Designing a nanobody against an anti-sigma F factor antagonist

A serine at the start of a helix is the landmark of this site on the anti-sigma F factor antagonist from Eubacteriales. Around it lie helices and short loops, and our binder, a nanobody, meets them with all three CDR loops and part of its framework. Every structure and binding outcome here is a prediction from a modelled interface, not a measurement.

The target sequence: MKIECKKINRTLLVKLYGEIDHHYTEDIRDKIDREFNKQGCNNIILDFEDVGFMDSSGIGMIIGRYKIAQEKGGKACAFGLKDNAKRIFDMSGLNKLIACFQTKEEAINSI

The starting nanobody: EVQLVESGGGLVQTGGSLRLSCTASGSSISDLHIGWYRQVPGTQYELVAGILELDVLVYEDSVKGRFTISRDNAKNTLYLQMNSLKPEDTGMYYCAGILIGSTKVSWGQGTQVTVSS

Here is the predicted structure of the unmutated complex.
Amino acid sequence: MKIECKKINRTLLVKLYGEIDHHYTEDIRDKIDREFNKQGCNNIILDFEDVGFMDSSGIGMIIGRYKIAQEKGGKACAFGLKDNAKRIFDMSGLNKLIACFQTKEEAINSI
Amino acid sequence: EVQLVESGGGLVQTGGSLRLSCTASGSSISDLHIGWYRQVPGTQYELVAGILELDVLVYEDSVKGRFTISRDNAKNTLYLQMNSLKPEDTGMYYCAGILIGSTKVSWGQGTQVTVSS
């Protein structure tokens, strides 16, 4: 499990790699929250293009980031969900709350 | 092992109300991403309303303002209050949930809602 963060204006772009499960979600949450606060961002974009698996603990990770962006008056969105991760995301109803795009460019333009 | 049992379906006239209940066992309902689904004929289930982690509520667009999802942790029960019912709301309604940290979806047996004109 690997995570990379990059700032684009007031948006934190977070790229996730590998499998998202309950063993790693606390580390993921801590890293994103440190970078979000350190960089002074309002928005969060989650990049799932290299995520091959996600269990339901990933839903909580996504919701938490949605809420911290909302607290700053910003937005959260995602892109690149596929396979099992897309299924879990959609089944949970997160797709009613957080826009999910196919490409990075679409996600950046939406914010 | 999570088990879900629905009740409260029935026949109601357009404009009427129903309250669905879903009682959980095998886990606390607060440890689930849980919601109500309805079966659209000839297709898969669609989410009607859900309660996600951190008490985040989600609704299908067509039910917003008419349906209210809630839960009572002491009774381990999920509710769906359905007001201003329309014939288009007719269907089999299922309670379904996923234990946090799991991929297994637990489904109830369903309860029929029929809205007559």
């Amino acid at each position: 499990m690997k995570i990379e963060c990059k700032k684009i204006n007031r948006t934190l772009l977070v790229k996730l790699y590998g499998e998202i499960d309950h063993h790693y979600t606390e580390d993921i949450r801590d890293k994103i929250d440190r970078e979000f606060n350190k960089q002074g961002c309002n928005n969060i974009i989650l990049d799932f293009e290299d995520v091959g698996f996600m269990d339901s603990s990933g839903i909580g990770m996504i919701i938490g980031r949605y809420k911290i962006a909302q607290e700053k008056g910003g937005k959260a969105c995602a892109f690149g969900l596929k396979d099992n991760a897309k299924r879990i995301f959609d089944m949970s109803g997160l797709n009613k709350l957080i826009a999910c795009f196919q490409t990075k460019e679409e996600a950046i333009n939406s914010i | 092992e999570v088990q879900l049992v629905e009740s409260g379906g029935g026949l109601v006239q357009t404009g009427g109300s129903l309250r669905l209940s879903c009682t959980a066992s095998g886990s606390s309902i607060s440890d689930l991403h849980i919601g109500w689904y309805r079966q659209v004929p000839g297709t898969q289930y669609e989410l009607v309303a859900g309660i996600l982690e951190l008490d985040v509520l989600v609704y299908e667009d067509s039910v917003k303002g008419r349906f209210t999802i809630s839960r009572d942790n002491a009774k381990n029960t999920l509710y769906l209050q359905m007001n201003s019912l329309k014939p288009e709301d007719t269907g089999m309604y299922y309670c379904a949930g996923i234990l946090i940290g799991s991929t297994k979806v637990s489904w109830g047996q369903g309860t029929q809602v029929t809205v007559s004109s």

Numbering runs sequentially along each chain rather than following an antibody scheme. In the starting model, the binder's CDR3 wraps around that serine, target S56, while CDR2 lies against target I63, L94 and L97. Binder Y37, V105 and W107 meet target M91. Each round mutates the binder and compares it with the baseline, the best design so far.

1. Q: What does L to Q at position 57, in CDR2, do? A: Predicted binding is essentially unchanged, so the baseline stays. Binder L57 only grazes target L97, and the glutamine finds no lasting partner. A salt bridge appears between binder E60 and target K96, without evident benefit. Position 57 seems to lie outside the working interface.

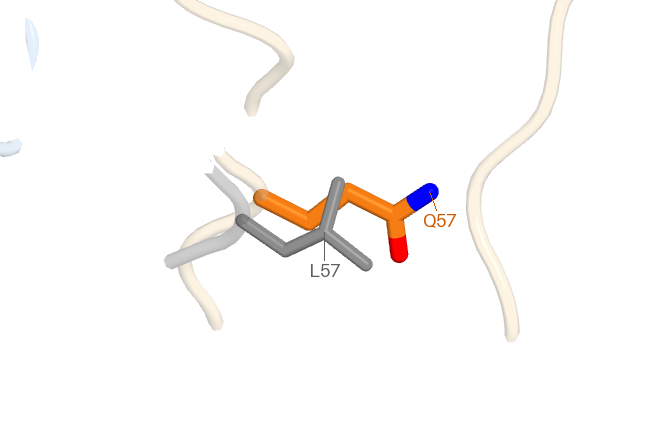
L to Q at position 57, with no target residue near enough to draw; close-ups show the old side chain in gray, the new in orange and target residues in blue. Here and below, any dashes link polar atoms that lie close in one sampled model; the description keeps to bonds found in a majority of the models.

2. Q: What about L to K at position 54, in CDR2, with G to T at position 101, in CDR3? A: The predicted effect is negative, and neither is kept. Binder L54 brushes target I63 and K67, whereas lysine brings a positive charge near target R29 and R65. Binder T101 touches target H22 but loses the glycine's backbone hydrogen bond to target S56. Binder L99 and S102 also lose bonds to that serine, though I100 gains one to target S57. Charge repulsion, a disturbed CDR3 or both could be responsible.

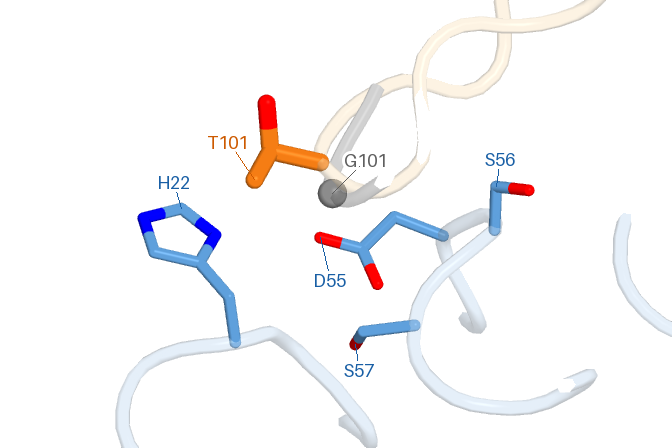
G to T at position 101, with target H22, D55, S56 and S57.

3. Q: How does CDR3 respond to I to L at position 98 together with V to F at position 105? A: Predicted binding is improved, and the pair enters the baseline. Leucine keeps the isoleucine's contact with target S56 and also reaches target I88. Phenylalanine, like valine, rests against target M91, but offers the flexible methionine a broad, flat face. Both plausibly improve nonpolar packing, and this round cannot divide the credit.

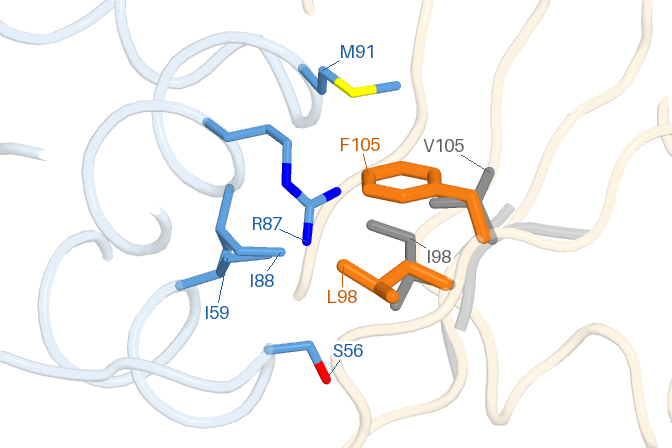
I to L at position 98 and V to F at position 105, with target S56, I88 and M91.

4. Q: Does T to V at position 103, in CDR3, make a difference? A: The predicted effect is neutral, and threonine stays. Valine has nearly the same shape, touches the same target F53 and D55, and keeps the backbone hydrogen bond to target R87. Binder V58 slips off target G93 at no apparent cost. The threonine hydroxyl looks dispensable.

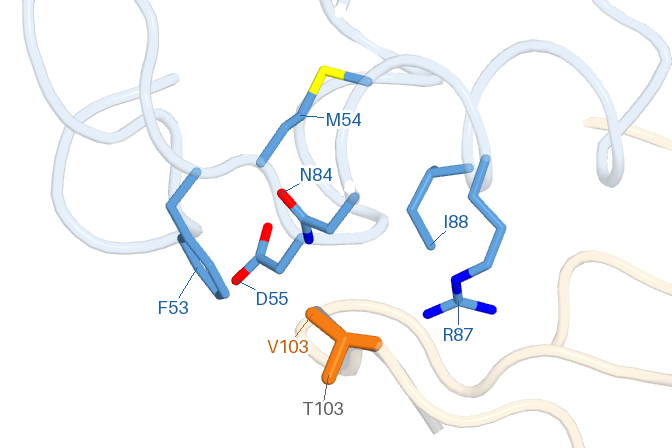
T to V at position 103, with target F53, D55 and R87.

5. Q: What follows from F to I at position 105? A: Predicted binding is reduced, so the baseline keeps phenylalanine. Both side chains touch target M91, and the list of partners alone does not explain the loss. A likely reason is that a compact, branched side chain covers the methionine less well than a ring.

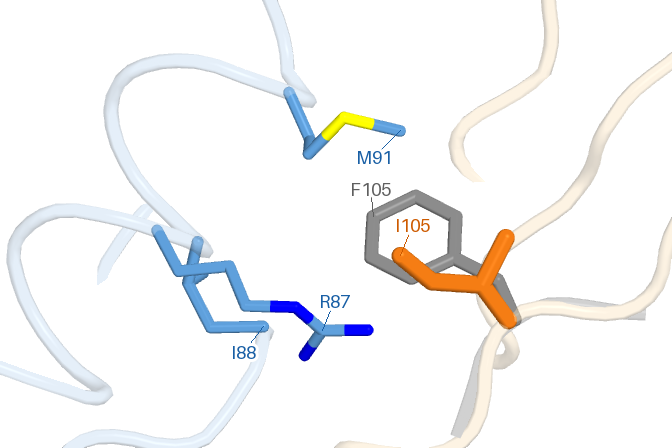
F to I at position 105, with target R87, I88 and M91.

6. Q: And V to A at position 56, in CDR2, combined with F to V at position 105? A: The pair has a negative predicted effect and is dropped. Binder position 56 trades target L97 for I63, while V105 still meets target M91. New contacts, from binder L54 to target K67 and binder T103 to target I88, do not compensate. Both side chains shrink, and given round 5, losing the ring may account for some or all of the loss.

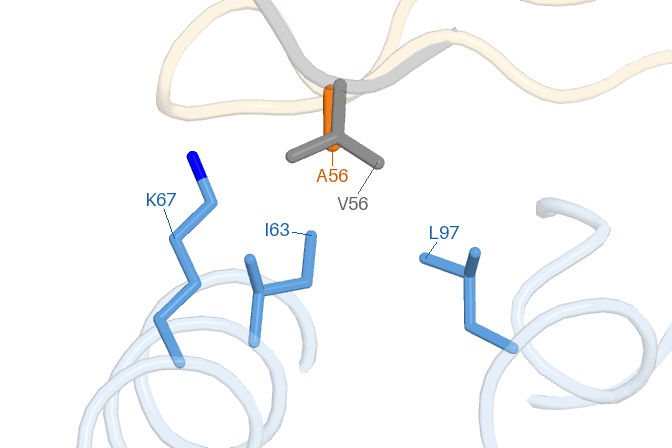
V to A at position 56, with target I63, K67 and L97.

7. Q: Where does F to W at position 105 take us? A: Predicted binding stays about level, and the baseline stands. Tryptophan lies against target M91 as phenylalanine does. Elsewhere, binder T103 reaches target I88, and binder E53 loses a hydrogen bond to the backbone of target G60. Either aromatic side chain appears to serve, with no reward for extra size.

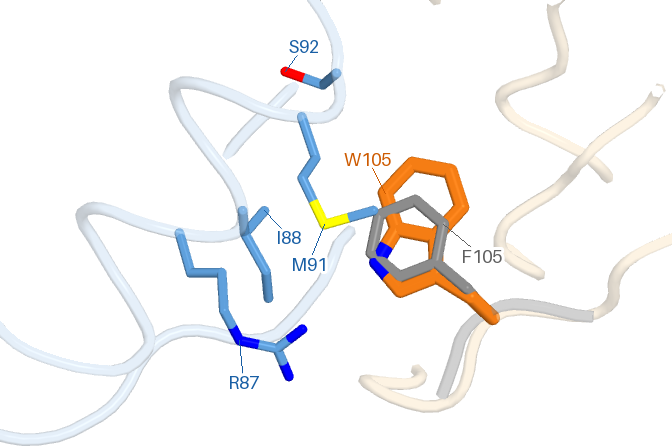
F to W at position 105, with target I88, M91 and S92.

8. Q: What happens with L to H at position 98 and S to H at position 102, both in CDR3? A: Together they reduce predicted binding, and both are set aside. Binder H98 stays by target S56 but loses target I88, which binder T103 now touches. Binder H102 still bonds to target S56 through its backbone, but the backbone-to-backbone bond is gone. A polar ring may suit target I88 less well than leucine, though the mutations are not separated here.

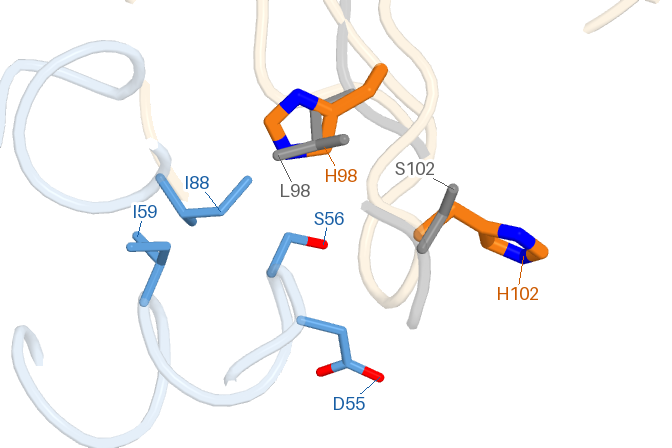
L to H at position 98 and S to H at position 102, with target D55, S56, I59 and I88.

9. Q: What is the effect of T to A at position 103? A: There is no appreciable change in predicted binding, and threonine remains. Alanine still touches target F53 and D55, although the backbone bond to target R87 disappears. So do the links from binder L52 to target L94 and binder E53 to target G60. As in round 4, this side chain seems to matter little.

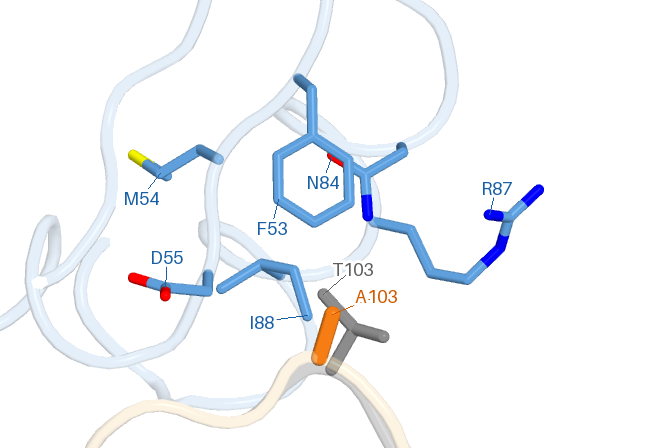
T to A at position 103, with target F53, D55 and R87.

10. Q: How does V to Y at position 58, in CDR2, fare? A: The predicted effect is strongly negative, and valine stays. Binder V58 nestles against target G93, K96 and L97, while tyrosine keeps only K96. Its neighbours suffer too: binder L52 loses target S92 and L94, and binder V56 loses target L97. The ring is probably too large for the space and levers CDR2 away.

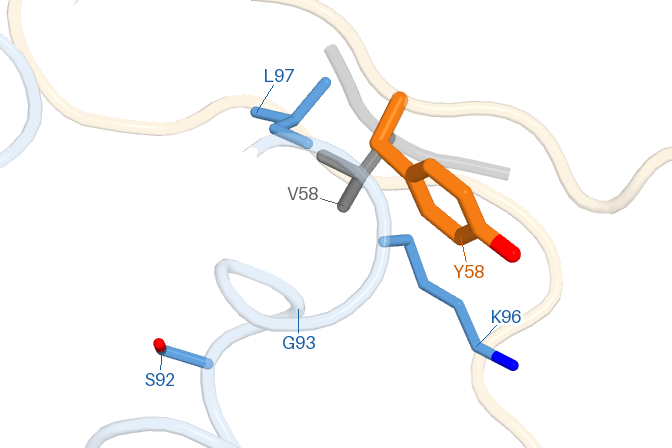
V to Y at position 58, with target G93, K96 and L97.

11. Q: What comes of F to G at position 105? A: Predicted binding is sharply reduced, and the mutation is discarded. With no side chain, glycine hardly reaches target M91. Binder W107 loses that methionine too, and binder V56 loses target L97. The ring seems both to cover the methionine and to support the packing around it.

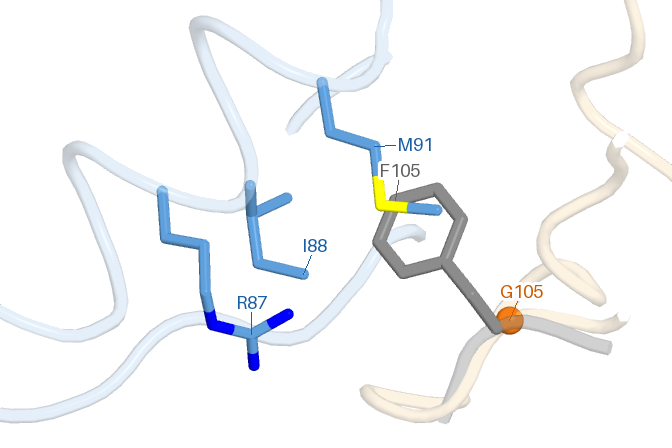
F to G at position 105, with target R87, I88 and M91.

12. Q: Suppose we make S to K at position 102 and T to F at position 103? A: Predicted binding is much the same, so the baseline holds. Binder K102 keeps the backbone-to-backbone bond with target S56 but loses serine's other backbone bond to it. Binder F103 touches target F53 and D55, without the bond to target R87. This stretch appears to accept quite different side chains, perhaps because the main chain does most of the work.

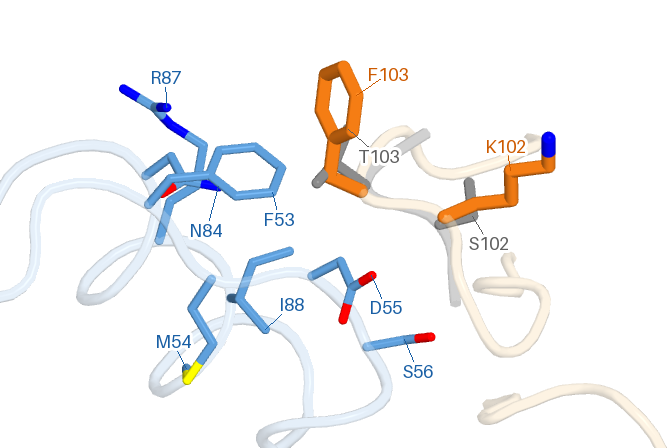
S to K at position 102 and T to F at position 103, with target F53, D55, S56 and R87.

13. Q: What does W do in place of L, that is, L to W at position 52 in CDR2? A: Its predicted effect is negative, and leucine is retained. Binder L52 sits among target I63, S92 and L94. Tryptophan adds a hydrogen bond to the backbone of target S92 but loses target L94. Binder E53 also loses its bond to target G60, and binder L98 its contact with target I88. The new hydrogen bond apparently cannot pay for a poorer fit.

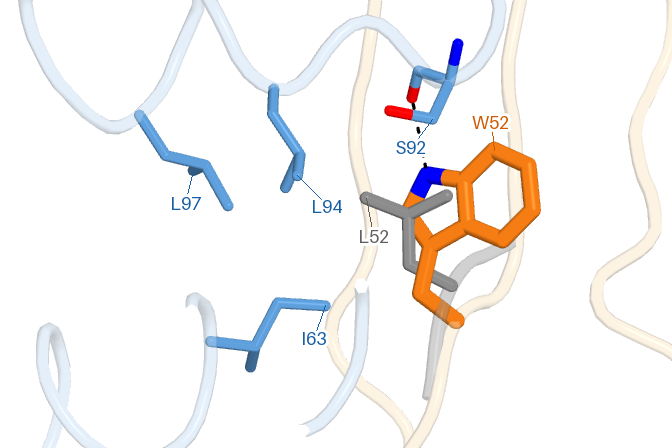
L to W at position 52, with target I63, S92 and L94.

14. Q: Turning to CDR1, what about H to N at position 33? A: Predicted binding is improved, and N33 joins the baseline. Histidine touches target I59 and hydrogen-bonds to the backbone of target S56, whereas asparagine keeps only the I59 contact. Binder L54 now settles against target I63. The contacts do not clearly explain the gain, though a smaller side chain may let the surfaces fit more closely.

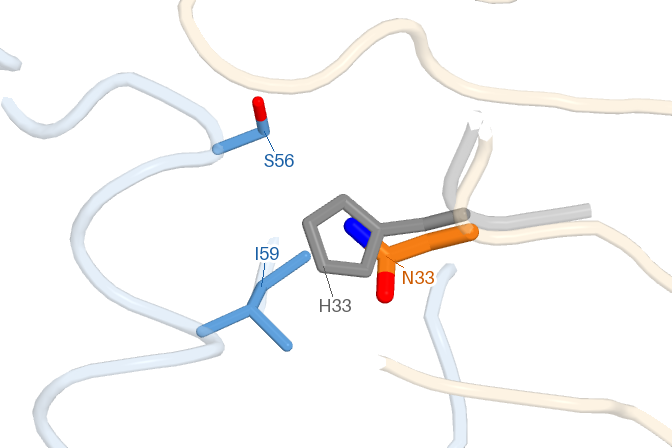
H to N at position 33, with target S56 and I59.

15. Q: What if L to S at position 52 comes with V to Q at position 58? A: The predicted effect is heavily negative, and neither goes forward. In the baseline, binder L52 meets target I63, S92 and L94, and binder V58 meets target K96. The variant cannot be placed reliably on the target, so its contacts are unknown. Making both side chains polar plausibly removes much of CDR2's hydrophobic hold.

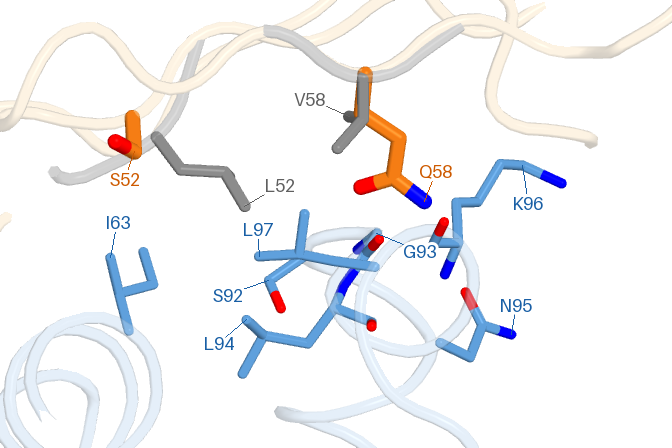
L to S at position 52 and V to Q at position 58, laid onto the earlier design's pose, with target I63, S92, L94 and K96.

16. Q: What does E to Q at position 53, in CDR2, bring? A: The predicted effect is positive, and Q53 is carried forward. Binder E53 forms a salt bridge with target R29 in the starting model, but in this baseline it only touches target G60 and bonds to its backbone. Glutamine keeps both interactions, adds a bond to the backbone of target S56, and reaches target I59. A neutral amide can donate hydrogen bonds as well as accept them, and is probably easier to bury against this helix than a charge.

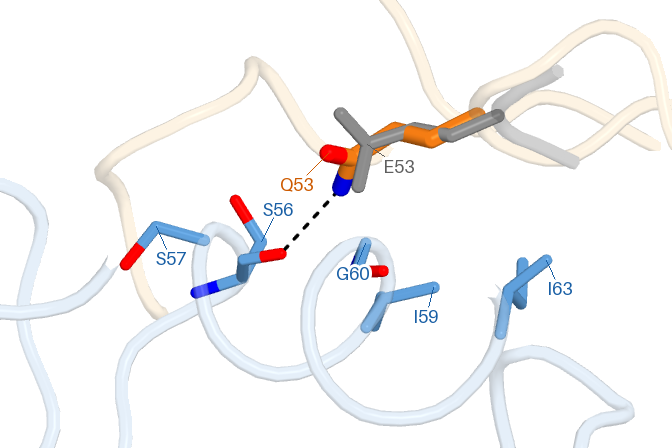
E to Q at position 53, with target S56, I59 and G60.

17. Q: How do L to A at position 52 and L to Y at position 99, in CDR3, work out? A: Predicted binding is greatly reduced, leaving the baseline as it is. Alanine only skims target I63 and S92 and misses target L94, all of which binder L52 contacts. Binder Y99 retains the backbone bond to target S56. The space left at position 52 is the likelier cause, although the tyrosine is not tested alone.

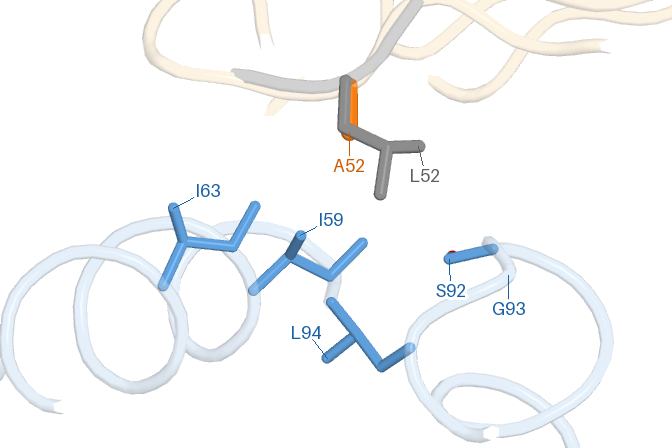
L to A at position 52, with target I63, S92 and L94.

18. Q: What results from V to M at position 56 with S to H at position 102? A: This pair improves predicted binding and becomes part of the baseline. Binder V56 touches target I63 and L97, and the longer, flexible methionine keeps both while extending to target Y66 and K67. Binder H102 preserves the serine's backbone bonds to target S56, unlike in round 8. The wider packing points toward the methionine, but neither mutation is isolated.

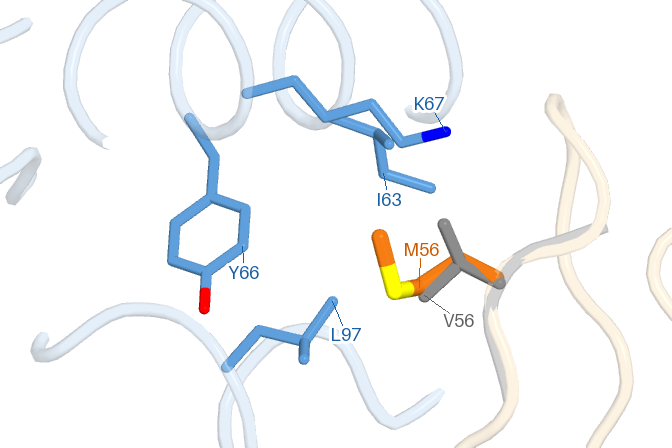
V to M at position 56, with target I63, Y66, K67 and L97.

19. Q: What about L to E at position 54 alongside F to I at position 105? A: The predicted effect is negative, and both are left out. Binder E54 keeps leucine's contact with target I63 and its backbone bond to target K67, while binder I105 still touches target M91. Unchanged partners explain little. The same mutation at position 105 is unfavorable alone in round 5, so the glutamate's own effect remains uncertain.

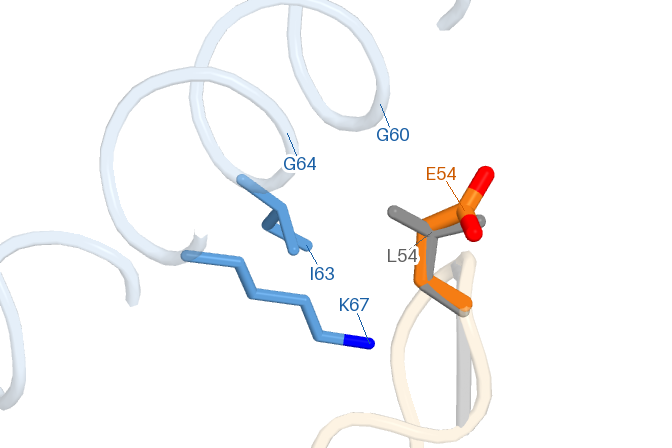
L to E at position 54, with target I63, G64 and K67.

The best design overall is the baseline from round 18, whose predicted binding is greatly improved over the start, with a confidently modelled interface. Its new residues are N33, Q53, M56, L98, H102 and F105.

Its sequence: EVQLVESGGGLVQTGGSLRLSCTASGSSISDLNIGWYRQVPGTQYELVAGILQLDMLVYEDSVKGRFTISRDNAKNTLYLQMNSLKPEDTGMYYCAGLLIGHTKFSWGQGTQVTVSS

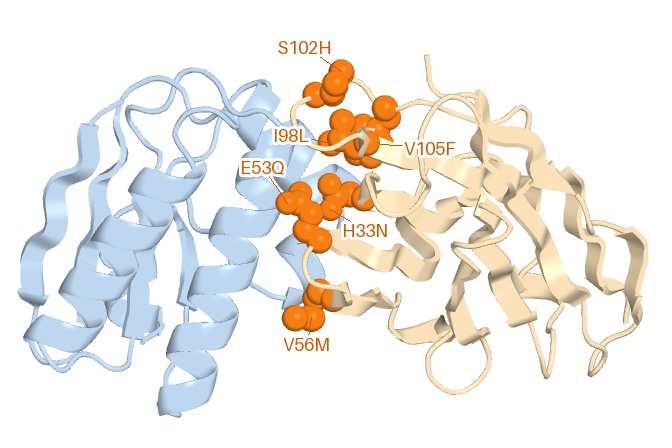
The whole final complex, with the target in pale blue, the binder in pale orange and the side chains that differ from the start as orange spheres.

So what does this target want from a binder? The predictions favor well-fitted nonpolar side chains in CDR2: leucine at position 52 among target I59, I63, S92 and L94, and a compact valine at 58 beside target L97. Methionine at 56 spans target I63, Y66, K67 and L97, though its benefit is seen only together with binder H102. They also favor an aromatic ring at 105, joining binder Y37 and W107 around target M91, with leucine at 98 as a plausible partner for target I88.

Along the helix that begins at target S56, the predictions prefer neutral amides at binder positions 33 and 53, and a CDR3 whose backbone at 99, 101 and 102 bonds to that serine. Binder positions 57 and 103 tolerate the changes tried.

The models argue against large rings at binder positions 52 and 58, and against small or branched replacements for the ring at 105. On evidence from paired mutations only, they also discourage a small side chain at 52 and a positive charge at 54, near target R29 and R65.